# Edits to a minibinder against an Acidovorax HPF/RaiA protein

The target was an HPF/RaiA family ribosome-associated protein from an unclassified Acidovorax.

Target sequence: MEIHINMGNGMDNRESLERWADAEIRKNLSRFNEGVRRVEVHLSDVNHDRGGADDKRCVIEALVPQHAPVVATHNAPTVDEAFRGAEAKLQRALDSALGKLKDQRDRTSIRTQPELLQP

Starting binder: HQEEDEEFEELVEDIGEPFEYYMRGFYENNRDFFEDEDDLEEEFDDIIEFLARRFVREYERRNGRDYERYEEDVYERERENWREFLREQRRRQ

The two are predicted to dock like this:
Amino acid sequence: MEIHINMGNGMDNRESLERWADAEIRKNLSRFNEGVRRVEVHLSDVNHDRGGADDKRCVIEALVPQHAPVVATHNAPTVDEAFRGAEAKLQRALDSALGKLKDQRDRTSIRTQPELLQP
Amino acid sequence: HQEEDEEFEELVEDIGEPFEYYMRGFYENNRDFFEDEDDLEEEFDDIIEFLARRFVREYERRNGRDYERYEEDVYERERENWREFLREQRRRQ
Repeated sequence: MEIHINMGNGMDNRESLERWADAEIRKNLSRFNEGVRRVEVHLSDVNHDRGGADDKRCVIEALVPQHAPVVATHNAPTVDEAFRGAEAKLQRALDSALGKLKDQRDRTSIRTQPELLQP
Repeated sequence: HQEEDEEFEELVEDIGEPFEYYMRGFYENNRDFFEDEDDLEEEFDDIIEFLARRFVREYERRNGRDYERYEEDVYERERENWREFLREQRRRQ
């Protein structure tokens, strides 16, 4: 599993945040290590001039072989909350995506049906 | 302004296929986790904004020109397309 951390404009302490996010992904997504080829994390500060809540955004993108990329997003008042929210959503989406791929393989192994294997 | 209309439509046509690939995958993986249709629409809007920015930047790199002025228009076009998609899914249920 490759891990890439991207910081948007207005993010402070980028090196510390990169190390923290990398460690969190390795810790919390380790069960997906064989199913996920690459994870990209995008952290940014949004709507900062409006004074609204939830001005941090985290987008996490997981590259799953033979499947569309799995994407999750969460906005929150802090980077930690934005990241954790996106990570939780990503885990649920990865469970769904990887479960569907397993079901497809099980159905195909019963009979040779080429339309299920075509991209 | 006619040249700009053609330029914008070429951009939208180019990014349409990867846009659809991401958004259909997102819908299929997340549709069961939203309790409220408004929450699903908000997630669609956020992902579309992210993808619009990403795909416009990729198009800029391929063409060596600035397309930043089209980002908002791409977002609005795709947002409307995908809101129509969600309305269609509701009718099928």

All structures and binding outcomes here were predicted by computation, with no measured affinities behind them.

## Around the target's strands and adjoining loop

R54L, in the binder's second helix, gave a mutant expected to be a much weaker binder than its parent, the starting design. Arg54 had formed a salt bridge with Glu61 on a target strand. Leucine cannot pair with a carboxylate, and the mutant could not be placed reliably on the target.

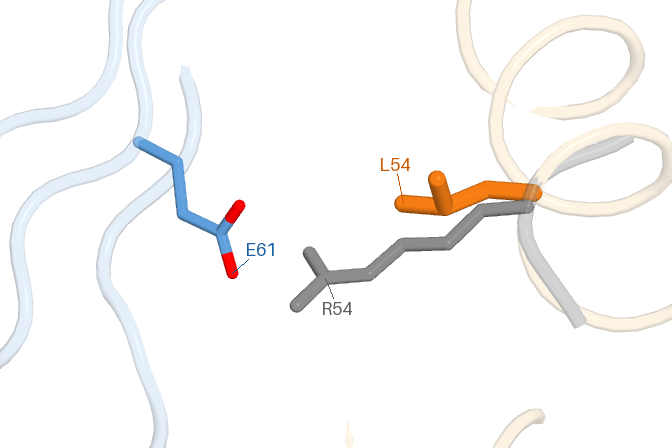
R54L laid onto the parent's pose near Glu61, with the old side chain gray, the new one orange and target residues blue. Each close-up shows one of several predicted models, with close polar atoms joined by dashes; the text follows the consensus of the predictions, so the two can differ.

With Y22K, in the first helix, predicted binding fell far below the parent's. Tyr22 had hydrogen-bonded to the target's Glu61 and rested against Pro69 and Val71. Lysine offered a complementary charge but no ring, and the mutant had no dependable binding position.

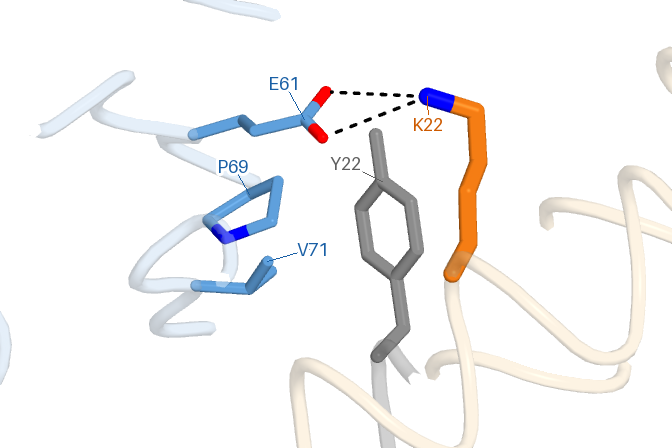
Y22K with the target's Glu61, Pro69 and Val71.

The R54K mutant was expected to be a stronger binder and became the parent. Lysine kept the salt bridge to the target's Glu61. Its more compact charged group may have fitted better, but the contacts did not explain the gain.

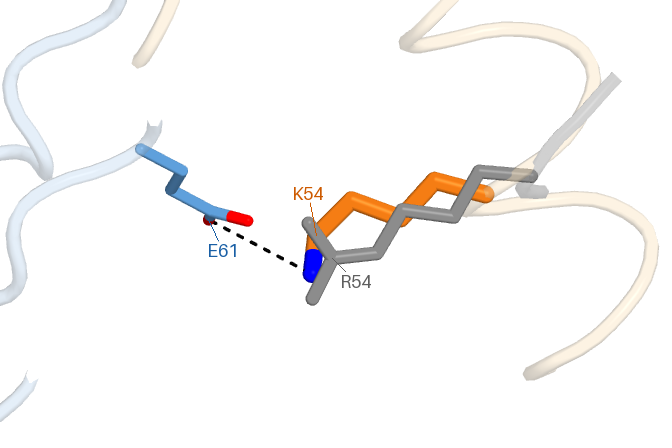
R54K beside the target's Glu61.

E49A, in the second helix, made for a weaker predicted binder and was dropped. Glu49 had paired with Arg57 on a target strand, whereas alanine made no lasting contact. The missing charge pair probably accounted for the loss.

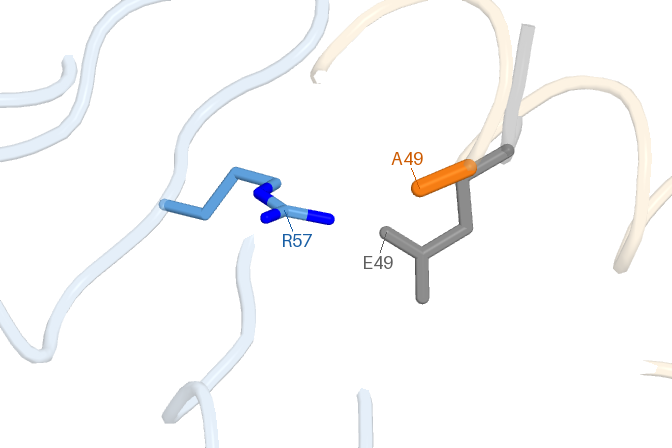
E49A beside the target's Arg57.

Y21F left expected binding about the same, so the parent stayed. The binder's Tyr21 had lain against Ala68 and Pro69 in a target loop and hydrogen-bonded to the Ala68 backbone. Phenylalanine kept the packing without that bond, suggesting that the hydroxyl was dispensable.

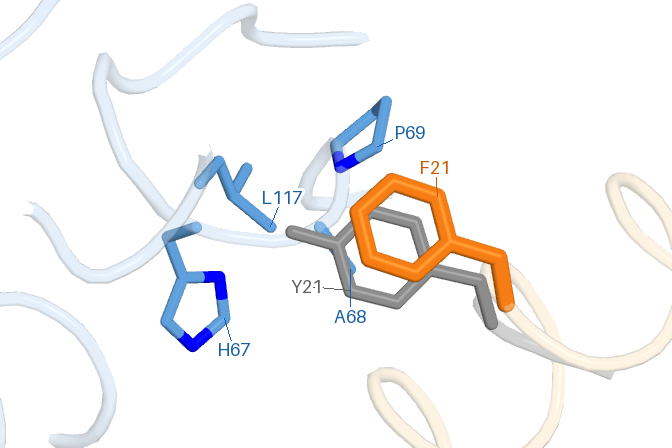
Y21F with the target's His67, Ala68, Pro69 and Leu117.

For K54S, the expectation was a far weaker binder. The salt bridge from Lys54 to the target's Glu61 was lost, and no trustworthy complex emerged. Polar serine did no better than nonpolar leucine had, so the position appeared to need a long, positively charged side chain.

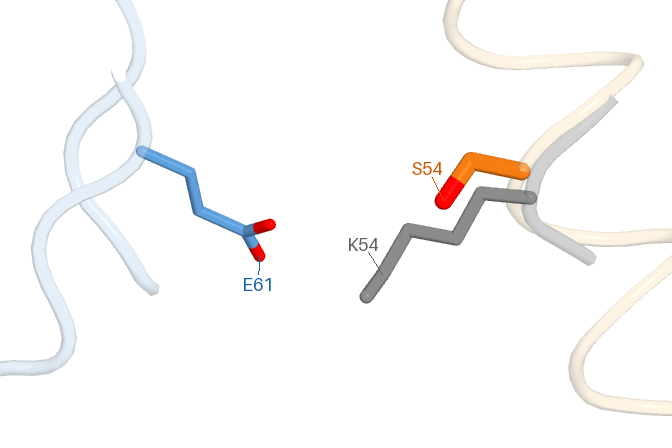
K54S laid onto the parent's pose near the target's Glu61.

## Across the target's helix and strands

N29T and F50W together produced a stronger predicted binder, and both were carried forward. In the binder's first helix, Thr29 kept Asn29's contacts with Ala93 and Ala97 on the target helix but lost the one with Ser96. In the second, Trp50 covered His42, Val59, Glu61 and Val71 of the target's strands, as Phe50 had. Threonine's methyl group may have suited the alanines, and the larger ring may have filled more space, but neither edit could be credited alone.

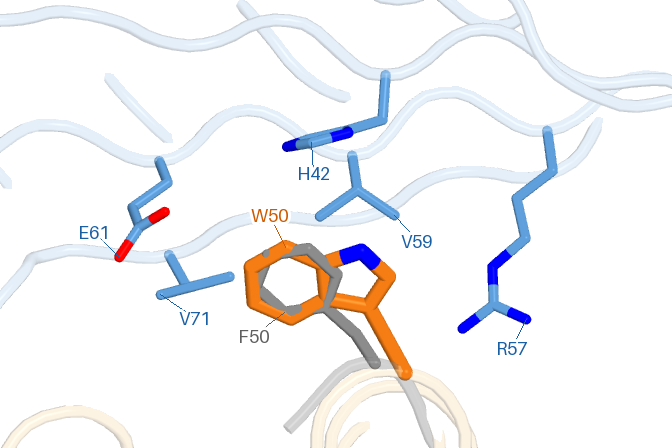
F50W with the target's His42, Arg57, Val59, Glu61 and Val71.

The N30Q mutant, also expected to be a stronger binder, took over as parent. Asn30, in the first helix, had only grazed the target's Val71 and Ala93. Glutamine hydrogen-bonded to the Val71 backbone and settled against Ala93, its extra methylene apparently bringing the amide within reach of the strand.

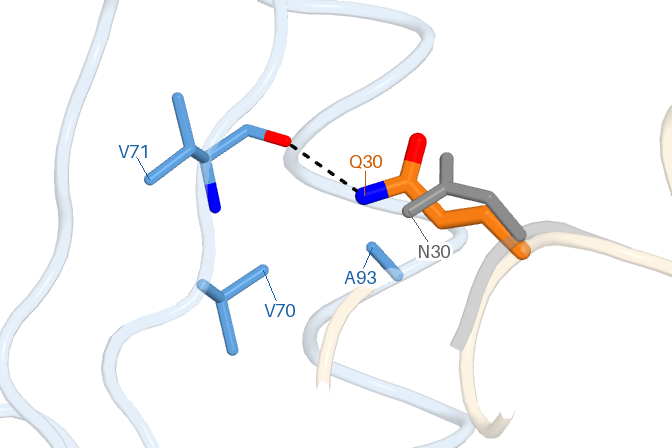
N30Q with the target's Val70, Val71 and Ala93.

Y22R was expected to be a much weaker binder and was set aside. Arginine formed a salt bridge with the target's Glu61 and still met Pro69, but Tyr22's contact with Val71 disappeared. The binder's neighboring Tyr21 also lost its hydrogen bond to the Ala68 backbone. Together with Y22K, this suggested that a positive charge could not make up for tyrosine's fit over the nonpolar patch.

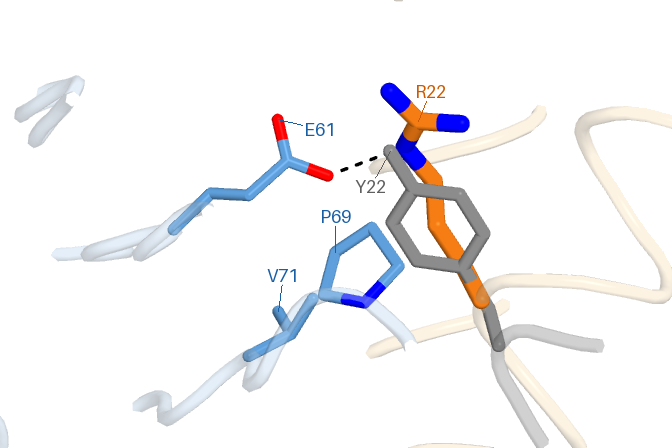
Y22R with the target's Glu61, Pro69 and Val71.

Predicted binding was essentially unchanged by E28D, in the first helix, and the edit was not kept. Glu28 had made a backbone hydrogen bond with Lys100 on the target helix, while aspartate only brushed Ser96 and Lys100. That bond seemed to contribute little.

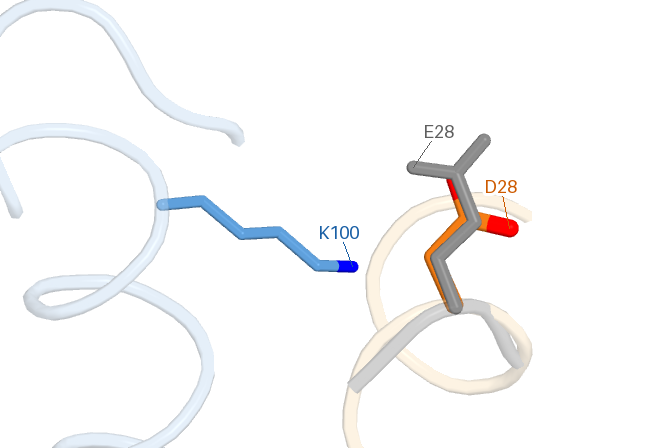
E28D beside the target's Lys100.

Y21G yielded a weaker expected binder, leaving the parent in place. Tyr21 had hydrogen-bonded to the backbone of the target's His67 and Ala68 and leaned on Ala68 and Pro69, whereas glycine scarcely reached Ala68. Since phenylalanine had been tolerated, the lost ring was the likelier cause, though glycine may also have loosened the helix.

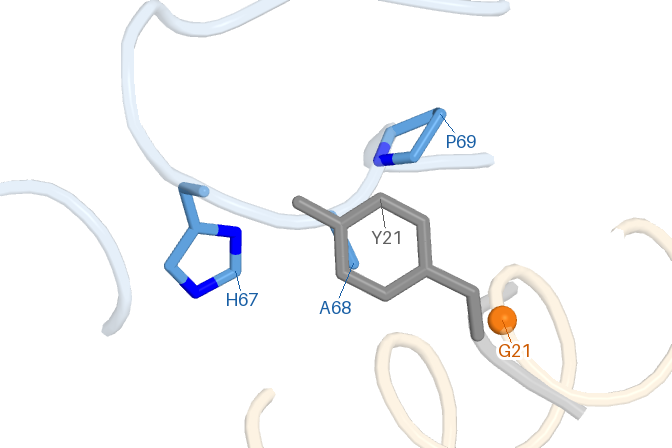
Y21G with the target's His67, Ala68 and Pro69.

Q30E was rejected as a far weaker predicted binder. Glutamate lost Gln30's hydrogen bond to the target's Val71 backbone and made only glancing contact with Lys89 and Ala93. Elsewhere, the binder's Asp46 traded its salt bridge with the target's Arg57 for a backbone hydrogen bond. Glutamate matches glutamine in length but cannot donate a hydrogen bond when charged, so the site appeared to need both reach and a neutral amide.

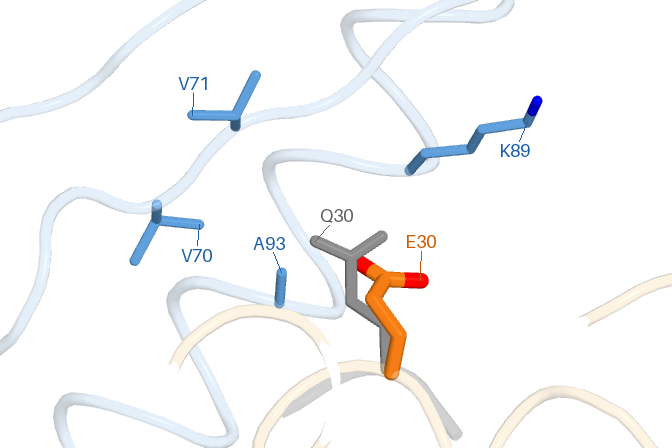
Q30E with the target's Val70, Val71, Lys89 and Ala93.

## Near the target's Thr73, Asn75 and Lys89

E43D, in the second helix, was expected to make a stronger binder, and this mutant became the parent. Aspartate retained the salt bridge with Lys89 on the target helix and sat against the strand residue Thr73, to which Glu43 had hydrogen-bonded. The shorter side chain may have held its charge in place with less flexibility, although the contacts alone showed no clear advantage.

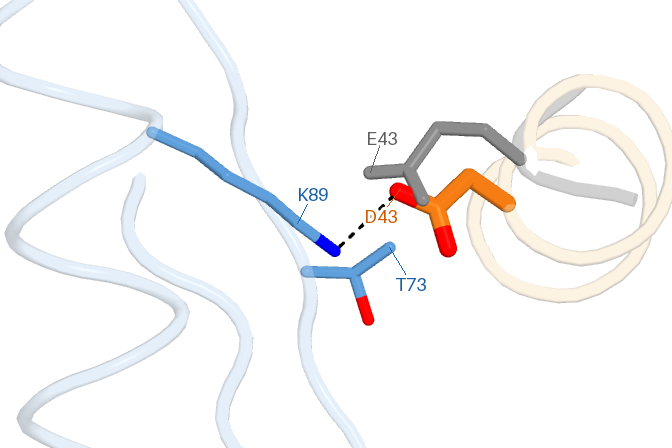
E43D with the target's Thr73 and Lys89.

After D43L, the mutant was expected to be a much weaker binder, so Asp43 stayed. Leucine lost the salt bridge and hardly met the target's Thr73 or Lys89, and the binder's Asp46 no longer nestled against Arg57. Leucine branches like aspartate, which suggested that charge mattered more than shape here.

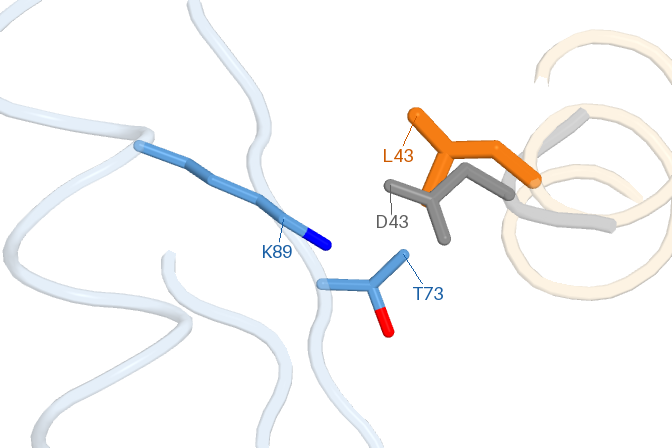
D43L with the target's Thr73 and Lys89.

E42R made no appreciable difference to predicted binding and was not adopted. The binder's Glu42 had only skimmed the target's Asn75, and arginine found no persistent partner. The charge reversal was probably tolerated because the position lay at the margin of the interface.

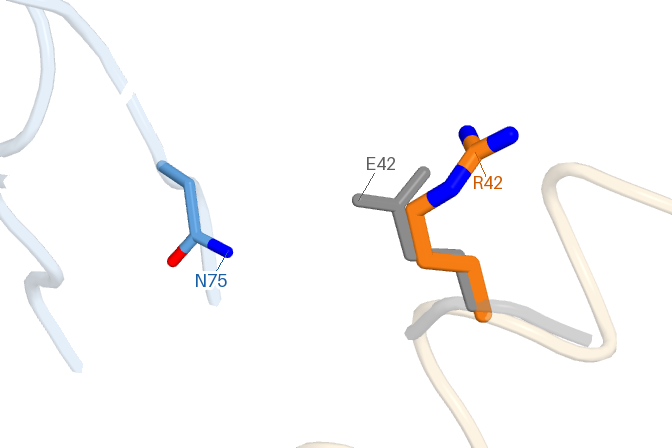
E42R near the target's Asn75.

## Opposite the target's Lys100

The E28S mutant was expected to be about as strong a binder as the parent, which was retained. In this parent, Glu28 formed a salt bridge with the target's Lys100, and serine made a backbone hydrogen bond with it instead. The charge pair seemed to add little, perhaps because it was exposed to water.

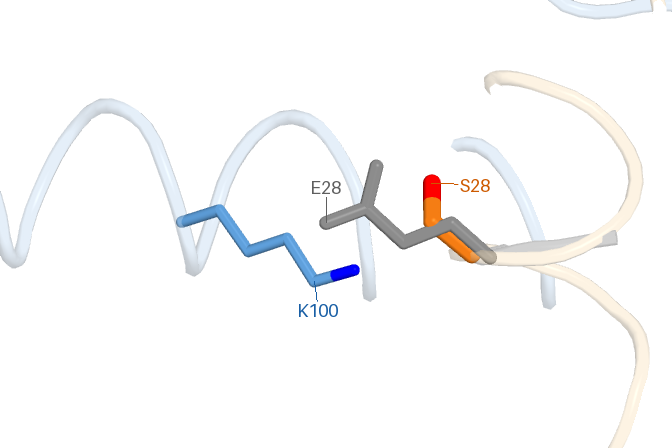
E28S beside the target's Lys100.

E28D, now on the parent carrying Asp43, again gave a comparable predicted binder and was not kept. A backbone hydrogen bond with the target's Lys100 replaced the salt bridge. Neither length nor charge appeared important among the residues tried at binder position 28.

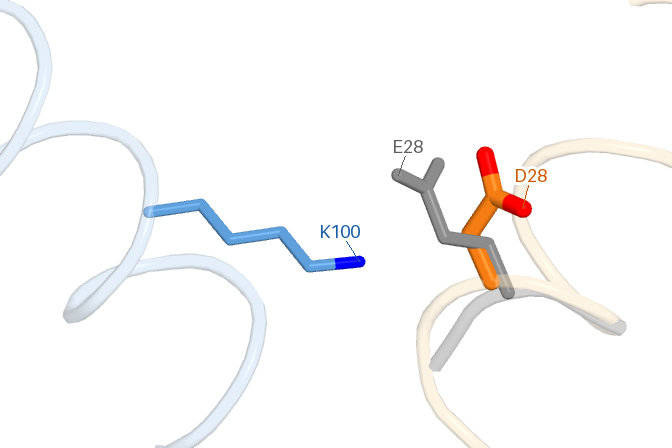
E28D, in the Asp43 parent, beside the target's Lys100.

## The overall interface

The best design combined N29T, Q30 from the N30Q edit, E43D, F50W and R54K. It had a confidently modelled interface and was expected to be a far stronger binder than the starting design.

Final binder: HQEEDEEFEELVEDIGEPFEYYMRGFYETQRDFFEDEDDLEEDFDDIIEWLARKFVREYERRNGRDYERYEEDVYERERENWREFLREQRRRQ

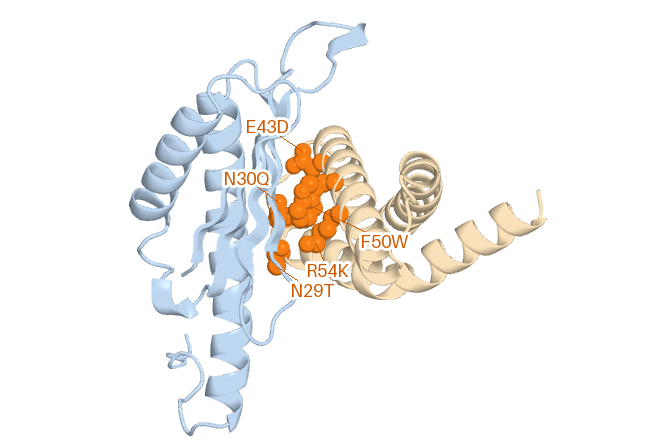
The final complex, with the target pale blue, the binder pale orange and side chains that differ from the start as orange spheres.

The predictions favored complementary charges at specific sites. Binder position 54 needed a positive side chain for the target's Glu61, preferably lysine. Position 43 needed an acid for Lys89, preferably aspartate, and Glu49 was worth keeping opposite Arg57.

They also favored rings over the target's loop and strands: tyrosine or phenylalanine at binder position 21 against Ala68 and Pro69, and tyrosine at 22 against Glu61, Pro69 and Val71. Glutamine at 30 supplied a neutral amide long enough to reach the Val71 backbone. Trp50 on the strands and Thr29 on the helix were supported only as a pair. The binder's Phe33, Asp46 and Ile47 also contacted the target but were never varied, while positions 28 and 42 tolerated the edits tried.

The predictions argued against uncharged replacements at binder positions 43, 49 and 54, glycine at 21, and a charged residue at 22 or 30, even with an opposite charge nearby on the target.